# Substitutions in a nanobody designed against a bacterial carbonic anhydrase

The target is a carbonic anhydrase from *Candidatus* Sungbacteria. The site spans two helical segments and their neighbouring loops.

Target sequence: MKIITTSLRGQHILASPSSLDHYTAQAFVLRCFDDRFYAAFKSFLKSQSITSLDHSSVAGGAKIIASPEKEGDRDFILREIEKSVMLHGTTRVMLFTHYDCGAYGGLVRFDGDEARQLAFHEKELSRAAGIIKERFPNLALETYFIDKEGIVRVK

Starting nanobody: QVQLQESGGGLVQPGGSLRLSCTASESDFRLAAMGWYRQISGKERELVARIVIGNGVADYSDSVKGRFTITRDNTKNTVYLQMNSLKRGDTAVYYCNAQVFSRGYLIDIWGQGTQVTVSS

Structure prediction before any mutation:
Amino acid sequence: MKIITTSLRGQHILASPSSLDHYTAQAFVLRCFDDRFYAAFKSFLKSQSITSLDHSSVAGGAKIIASPEKEGDRDFILREIEKSVMLHGTTRVMLFTHYDCGAYGGLVRFDGDEARQLAFHEKELSRAAGIIKERFPNLALETYFIDKEGIVRVK
Amino acid sequence: QVQLQESGGGLVQPGGSLRLSCTASESDFRLAAMGWYRQISGKERELVARIVIGNGVADYSDSVKGRFTITRDNTKNTVYLQMNSLKRGDTAVYYCNAQVFSRGYLIDIWGQGTQVTVSS
């Protein structure tokens, strides 16, 4: 007969050890929390060999920088980027928005016009990029749009 | 104003060693990282080694891994670059760099540069 000892420390619902090693963040990443694009985002990280990152996921992604509902929301994300630099030595910022984003009103806002949607998101990403470049001029900056087929680098 | 005081460098034979140091003067700023970049004649400045002040993690270019070690002095704003097994290809001007936040803006501060020459 095996005696099973129960304790609060022995009651993990999932045993999954984590590394406690400190790291240098390869990027600070900001994307929308929309779950439809999570698999594409994970594939992107693998395709870029990104294994150590600081990650924020908020409604609208880069919208929180470009056109936040409140200015304090932008300030919050800018402080998170500062912390990523100070704590984890981030040298790169990656900003995302995506197709049919509810925070922007979805594709319906553009009357189903995918070209209008893309043009609008390009402007938003450009505005967010300008704000980041002003505050953090020595960080590499990349902007991306996630659509139905994958991820596009935006200039 | 933030200034970087650099020391070390000089002429050494292949296989030799040198130690560079760099101190950031105190001012109204928050120090995020320090390190060295080098400029080989005719080329752009390239990263050599960088250490994050907040967590002590160091990054190295592939060309110097295992030969160079960057460390920080926990009592000052000083970093050291120990350069071992020097090669002729390491001949360059080495610039100390500090990344600082000043009033919420991230800026780079550069030293004047230190010549390292590896020659027999």

Numbering is sequential along each chain and follows no antibody scheme. The target helices present Glu82, Val85 to His88, Glu134 and Arg135, while the loops present His22 to Thr24, Gly89, Thr91 and Phe136 to Leu139. Every structure and binding outcome here is computed rather than measured. Each round alters the parent, the best design so far.

## 1. Phe29→Tyr and Asp108→Gln

Binder Phe29, in CDR1, makes no consistent target contact, while Asp108, in CDR3, hydrogen-bonds to target Asn138. With both substitutions, engagement is predicted to improve, and the variant becomes the parent.

Gln108 rests against Asn138 without the hydrogen bond, and Tyr29 finds no regular partner. Binder Asn55 gains a backbone hydrogen bond with target His22. Neither substitution can be credited alone.

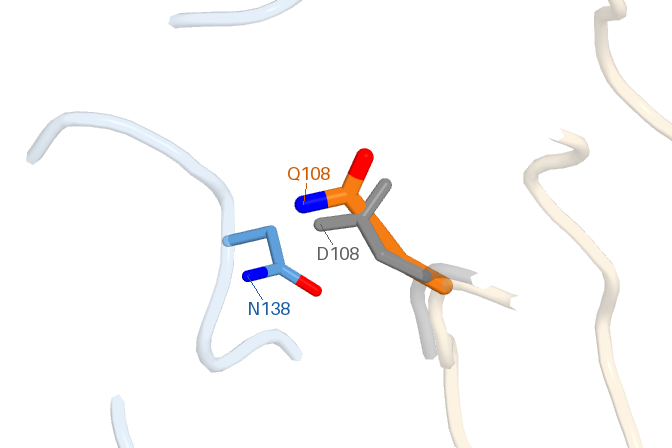
Asp108→Gln beside target Asn138, with the old side chain gray, the new one orange and the target blue. The close-ups each come from a single predicted structure, whose polar contacts are dashed; the description keeps to bonds found in a majority of the models.

## 2. Phe101→Tyr and Gln108→Arg

In CDR3, Phe101 lies against target Glu82, Val85, Met86 and Phe136, and Gln108 meets Asn138. Benchmarked against the parent, the variant ranks far lower for predicted binding and is dropped.

No reliable binding pose emerges. A hydroxyl may be costly in this largely nonpolar patch, although the new charge at 108 could also be responsible.

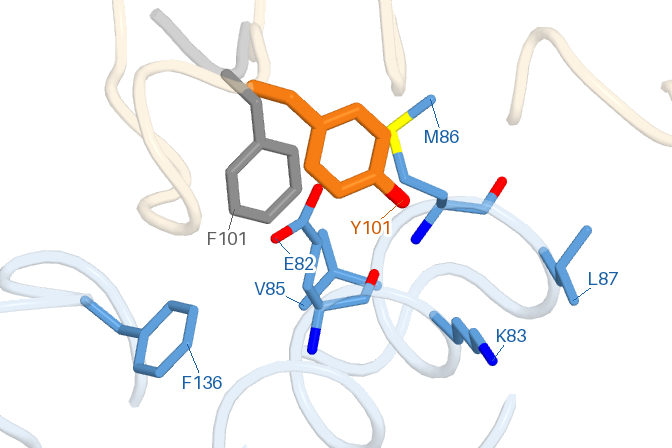
Phe101→Tyr laid onto the parent's pose, near target Glu82, Val85, Met86 and Phe136.

## 3. Phe101→Met and Ile107→His

Binder Phe101 covers the patch around target Met86, whereas Ile107 only grazes target Asn138. The variant is a stronger predicted binder than the parent and replaces it.

Met101 keeps the ring's partners, and His107 remains peripheral. Flexible methionine plausibly suits the nonpolar surface, but the contacts do not explain the gain.

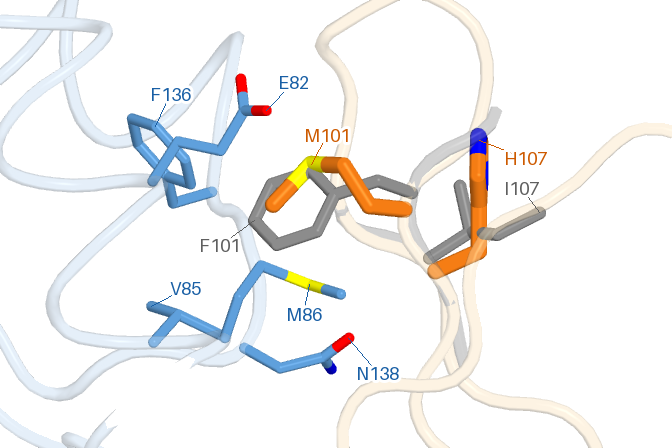
Phe101→Met and Ile107→His with target Glu82, Val85, Met86, Phe136 and Asn138.

## 4. Val52→Ile and Gln108→Asp

Val52, in CDR2, sits against target His88 and Gly89, and Gln108 against Asn138. The substitutions greatly loosen the modelled grip, so the parent stays.

Ile52 loses His88, and binder Asp59 loses its packing against target Thr24. Hydrogen bonds gained from binder Asp108 to Asn138 and from binder Gly54 to the target Met86 backbone do not compensate. Added bulk may shift CDR2, and reverting 108 may undo an earlier gain.

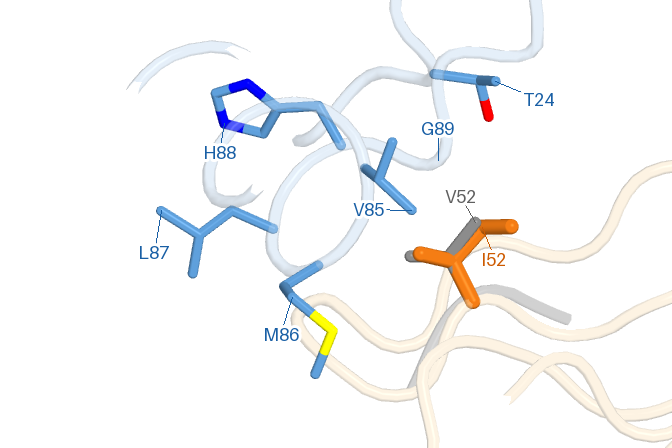
Val52→Ile near target Thr24, Met86, His88 and Gly89.

## 5. Arg30→Lys and Gln108→Glu

Arg30, in CDR1, forms a salt bridge with target Glu82 and leans on Met86, while binder Gln108 touches Asn138. Engagement is expected to be roughly preserved, and the parent is kept.

Lys30 retains Met86 but loses the salt bridge, and Glu108 still touches Asn138. The bridge therefore appears dispensable, unless Glu108 offsets its loss.

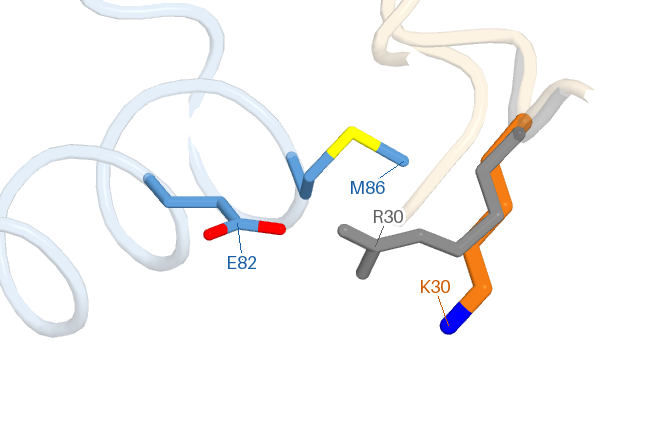
Arg30→Lys beside target Glu82 and Met86.

## 6. Ala32→Pro and Val57→Pro

Ala32, in CDR1, contacts target Met86, and Val57, in CDR2, contacts His22 and Tyr23. The variant ranks far below the parent for computed binding and is discarded.

It cannot be placed on the target with confidence. Proline restricts the backbone and removes an amide hydrogen, so either substitution could distort its loop.

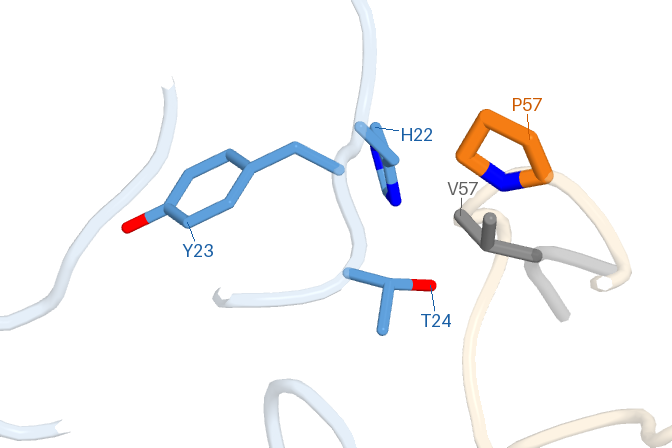
Val57→Pro laid onto the parent's pose, beside target His22, Tyr23 and Thr24.

## 7. Val57→Leu and Gly104→Pro

Binder Val57 rests on target His22 and Tyr23, while Gly104, in CDR3, makes a backbone hydrogen bond with target Arg135. The result is a much weaker predicted binder, and the parent stands.

Both positions keep their partners, and Pro104 adds packing against Arg135. However, binder Val52 loses target His88, and binder Asn55 gives up His22 packing and its Leu87 hydrogen bond while gaining one to Thr24. The longer leucine may displace its CDR2 neighbours, though proline could contribute to the decline.

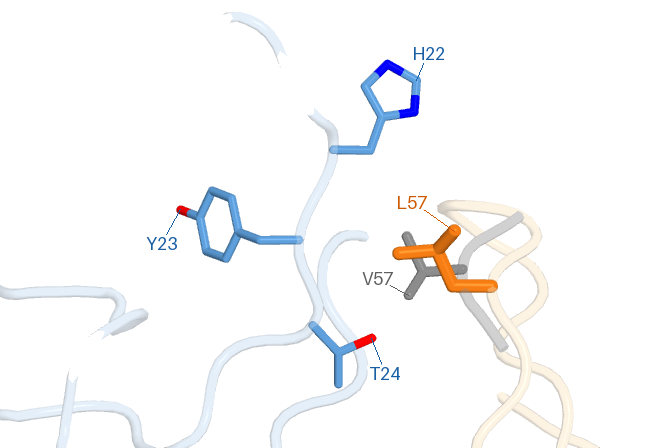
Val57→Leu against target His22, Tyr23 and Thr24.

## 8. Asn55→Gln and Gln108→His

Asn55, in CDR2, touches target His22 and hydrogen-bonds to the backbones of Tyr23 and Leu87. Binder Gln108 adjoins Asn138. The predicted grip loosens sharply, and neither substitution is kept.

The variant's pose is uncertain. Asparagine links two target segments, and an extra methylene may spoil that geometry, although the effect of His108 cannot be separated.

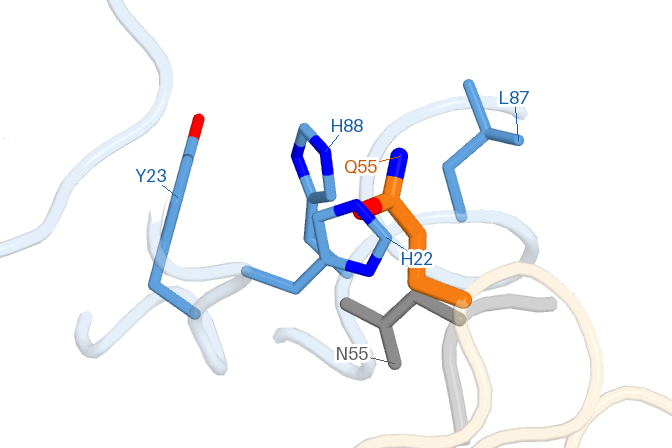
Asn55→Gln among target His22, Tyr23, Leu87 and His88.

## 9. Ala33→Val and Gly54→Ala

Ala33, in CDR1, has no persistent target contact, and Gly54, in CDR2, only brushes target Met86 and Leu87. The pair is predicted to enhance engagement and is carried forward.

Ala54 now sits against Leu87, Val33 lightly reaches target Gly89, and binder Val57 extends its contact to target Thr24. These small nonpolar additions probably fill spare room without crowding their neighbours.

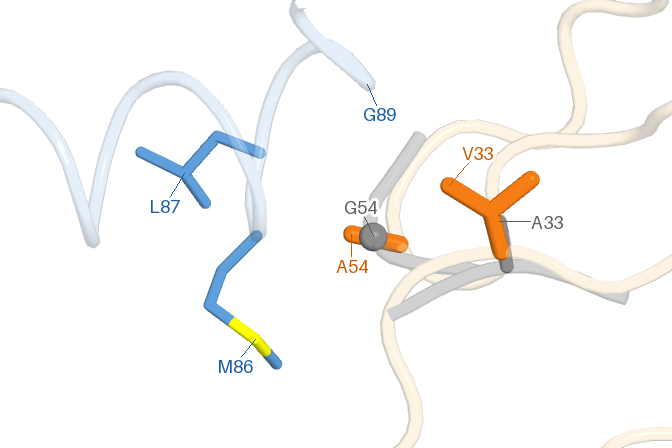
Gly54→Ala and Ala33→Val with target Met86, Leu87 and Gly89.

## 10. Val100→Ile and Met101→Phe

In CDR3, Val100 lacks a stable target contact, and Met101 now touches target Glu82, Met86 and Phe136. The variant ranks about level with the parent for predicted binding and is not adopted.

Ile100 gains no partner. Phe101 adds target Val85, which binder Leu106 loses. This trade suggests that either hydrophobic residue serves at 101, and cautions against crediting methionine alone in round 3.

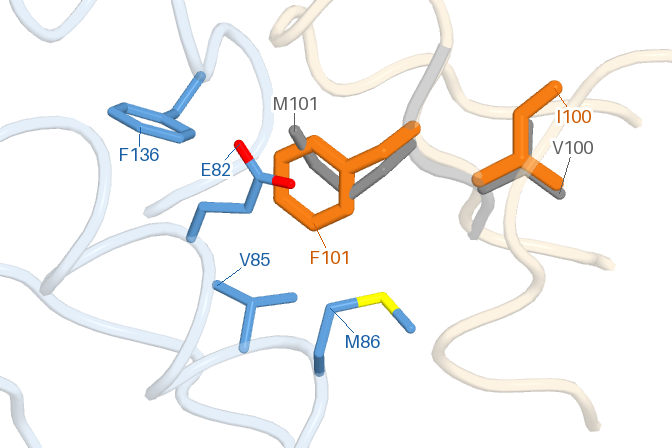
Met101→Phe and Val100→Ile with target Glu82, Val85, Met86 and Phe136.

## 11. Val57→Thr and Leu106→Arg

Binder Val57 spans target His22 to Thr24. Leu106, in CDR3, nestles among target Val85, Phe136 and Leu139, with a main-chain hydrogen bond to Arg135. The variant is a far weaker predicted binder and is set aside.

No dependable pose is found. Arginine would bring charge into a hydrophobic cluster, a likely penalty, and threonine's hydroxyl may also weaken packing at 57.

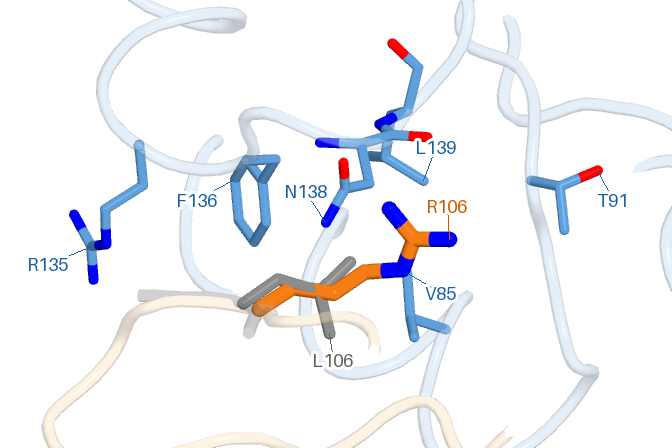
Leu106→Arg near target Val85, Arg135, Phe136 and Leu139.

## 12. Arg30→Ile and Gln108→Asp

Binder Arg30 pairs with target Glu82 and touches Met86, while Gln108 lies against Asn138. The computed grip is much looser after these substitutions, leaving the parent in place.

Ile30 keeps only Met86, and Asp108 hydrogen-bonds to Asn138. Since the Lys30 variant loses the same salt bridge at no evident cost, likelier causes are the loss of positive charge, isoleucine's branched shape or the return of Asp108.

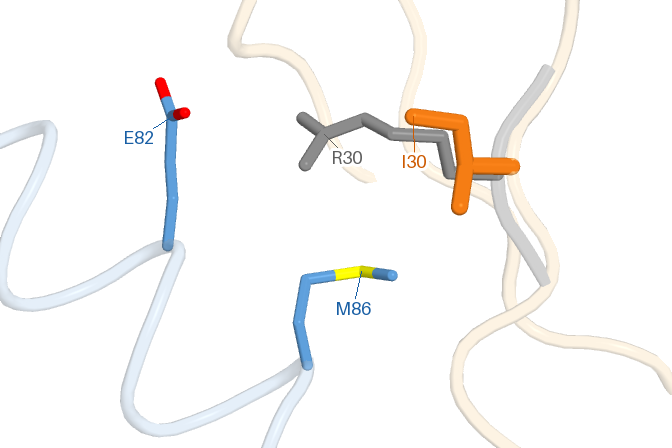
Arg30→Ile beside target Glu82 and Met86.

## 13. Val52→His and Asn55→Met

Binder Val52 contacts target His88 and Gly89, and Asn55 bridges the target Tyr23 and Leu87 backbones. Engagement is predicted to be severely impaired, and the parent is retained.

His52 loses His88. Met55 touches Tyr23, Leu87 and His88, but its side chain cannot donate hydrogen bonds. Binder Arg50 also loses its bond to Gly89, and binder Val57 loses His22 and Tyr23, suggesting that the larger residues unseat much of CDR2.

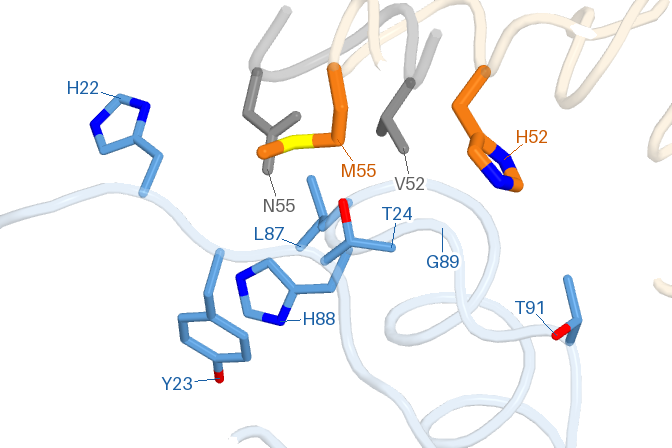
Asn55→Met and Val52→His near target His22, Tyr23, Leu87, His88 and Gly89.

## 14. Arg50→Asn and Leu106→Pro

Arg50, in CDR2, hydrogen-bonds to the backbone of target Gly89. Binder Leu106 occupies the hydrophobic cluster and bonds to the Arg135 backbone. Against the parent, the variant ranks far lower for modelled binding and is rejected.

Its placement is unresolved. Asparagine is probably too short to reach Gly89, and proline may disrupt both packing and backbone pairing at 106.

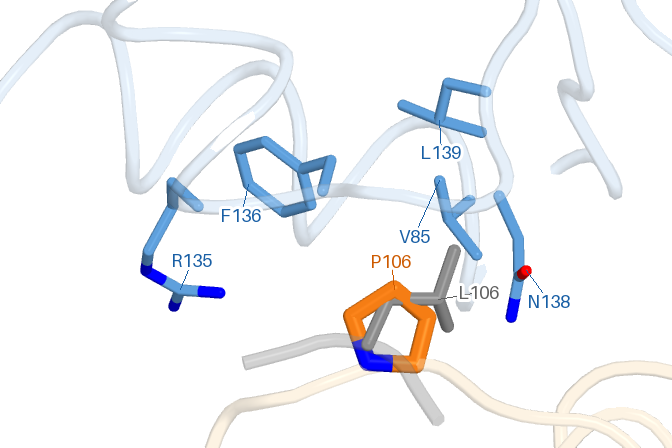
Leu106→Pro near target Val85, Arg135, Phe136 and Leu139.

## 15. Arg30→Gln and Leu106→Phe

Binder Arg30 engages target Glu82 and Met86, and Leu106 lies among target Val85, Phe136 and Leu139. The variant is predicted to bind much more weakly than the parent, which stays.

Gln30 keeps Met86 without the salt bridge. Phe106 preserves the backbone bond but loses Leu139, and binder Met101 loses Met86 and Phe136. The ring may crowd this shared patch, and the lost charge at 30 may also matter.

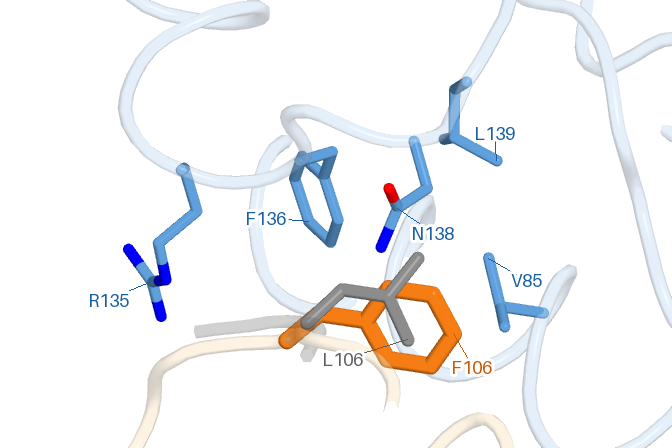
Leu106→Phe near target Val85, Arg135, Phe136 and Leu139.

## Final design and target preferences

The best design comes from round 9 and far outranks the start for predicted binding, with a confidently modelled interface. It carries Phe29→Tyr, Ala33→Val, Gly54→Ala, Phe101→Met, Ile107→His and Asp108→Gln.

Final sequence: QVQLQESGGGLVQPGGSLRLSCTASESDYRLAVMGWYRQISGKERELVARIVIANGVADYSDSVKGRFTITRDNTKNTVYLQMNSLKRGDTAVYYCNAQVMSRGYLHQIWGQGTQVTVSS

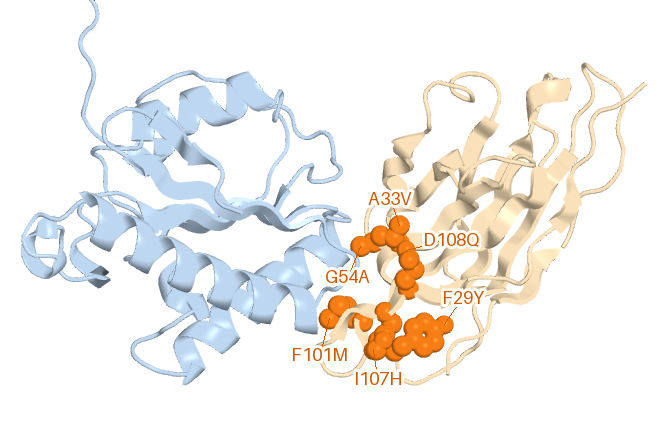
The final complex, with the target pale blue, the binder pale orange and side chains that differ from the start as orange spheres.

Because substitutions come in pairs, preferences at single positions are inferences. In CDR2, the predictions favor Arg50 and Asn55 for hydrogen bonds to the target backbone, with compact nonpolar Val52, Ala54 and Val57 around them. Asp59, never varied, bonds to target Thr24.

In CDR3, they favor leucine at 106 and methionine or phenylalanine at 101, covering target Val85, Met86, Phe136 and Leu139. At 108, glutamine or perhaps glutamate appears preferable to aspartate. In CDR1, they favor a long, positively charged residue at 30 and a small one at 32, both against target Met86.

The predictions argue against enlarging binder positions 52, 55 or 57, placing charge or a ring at 106, adding a hydroxyl at 57 or 101, and introducing proline into the contacting loops.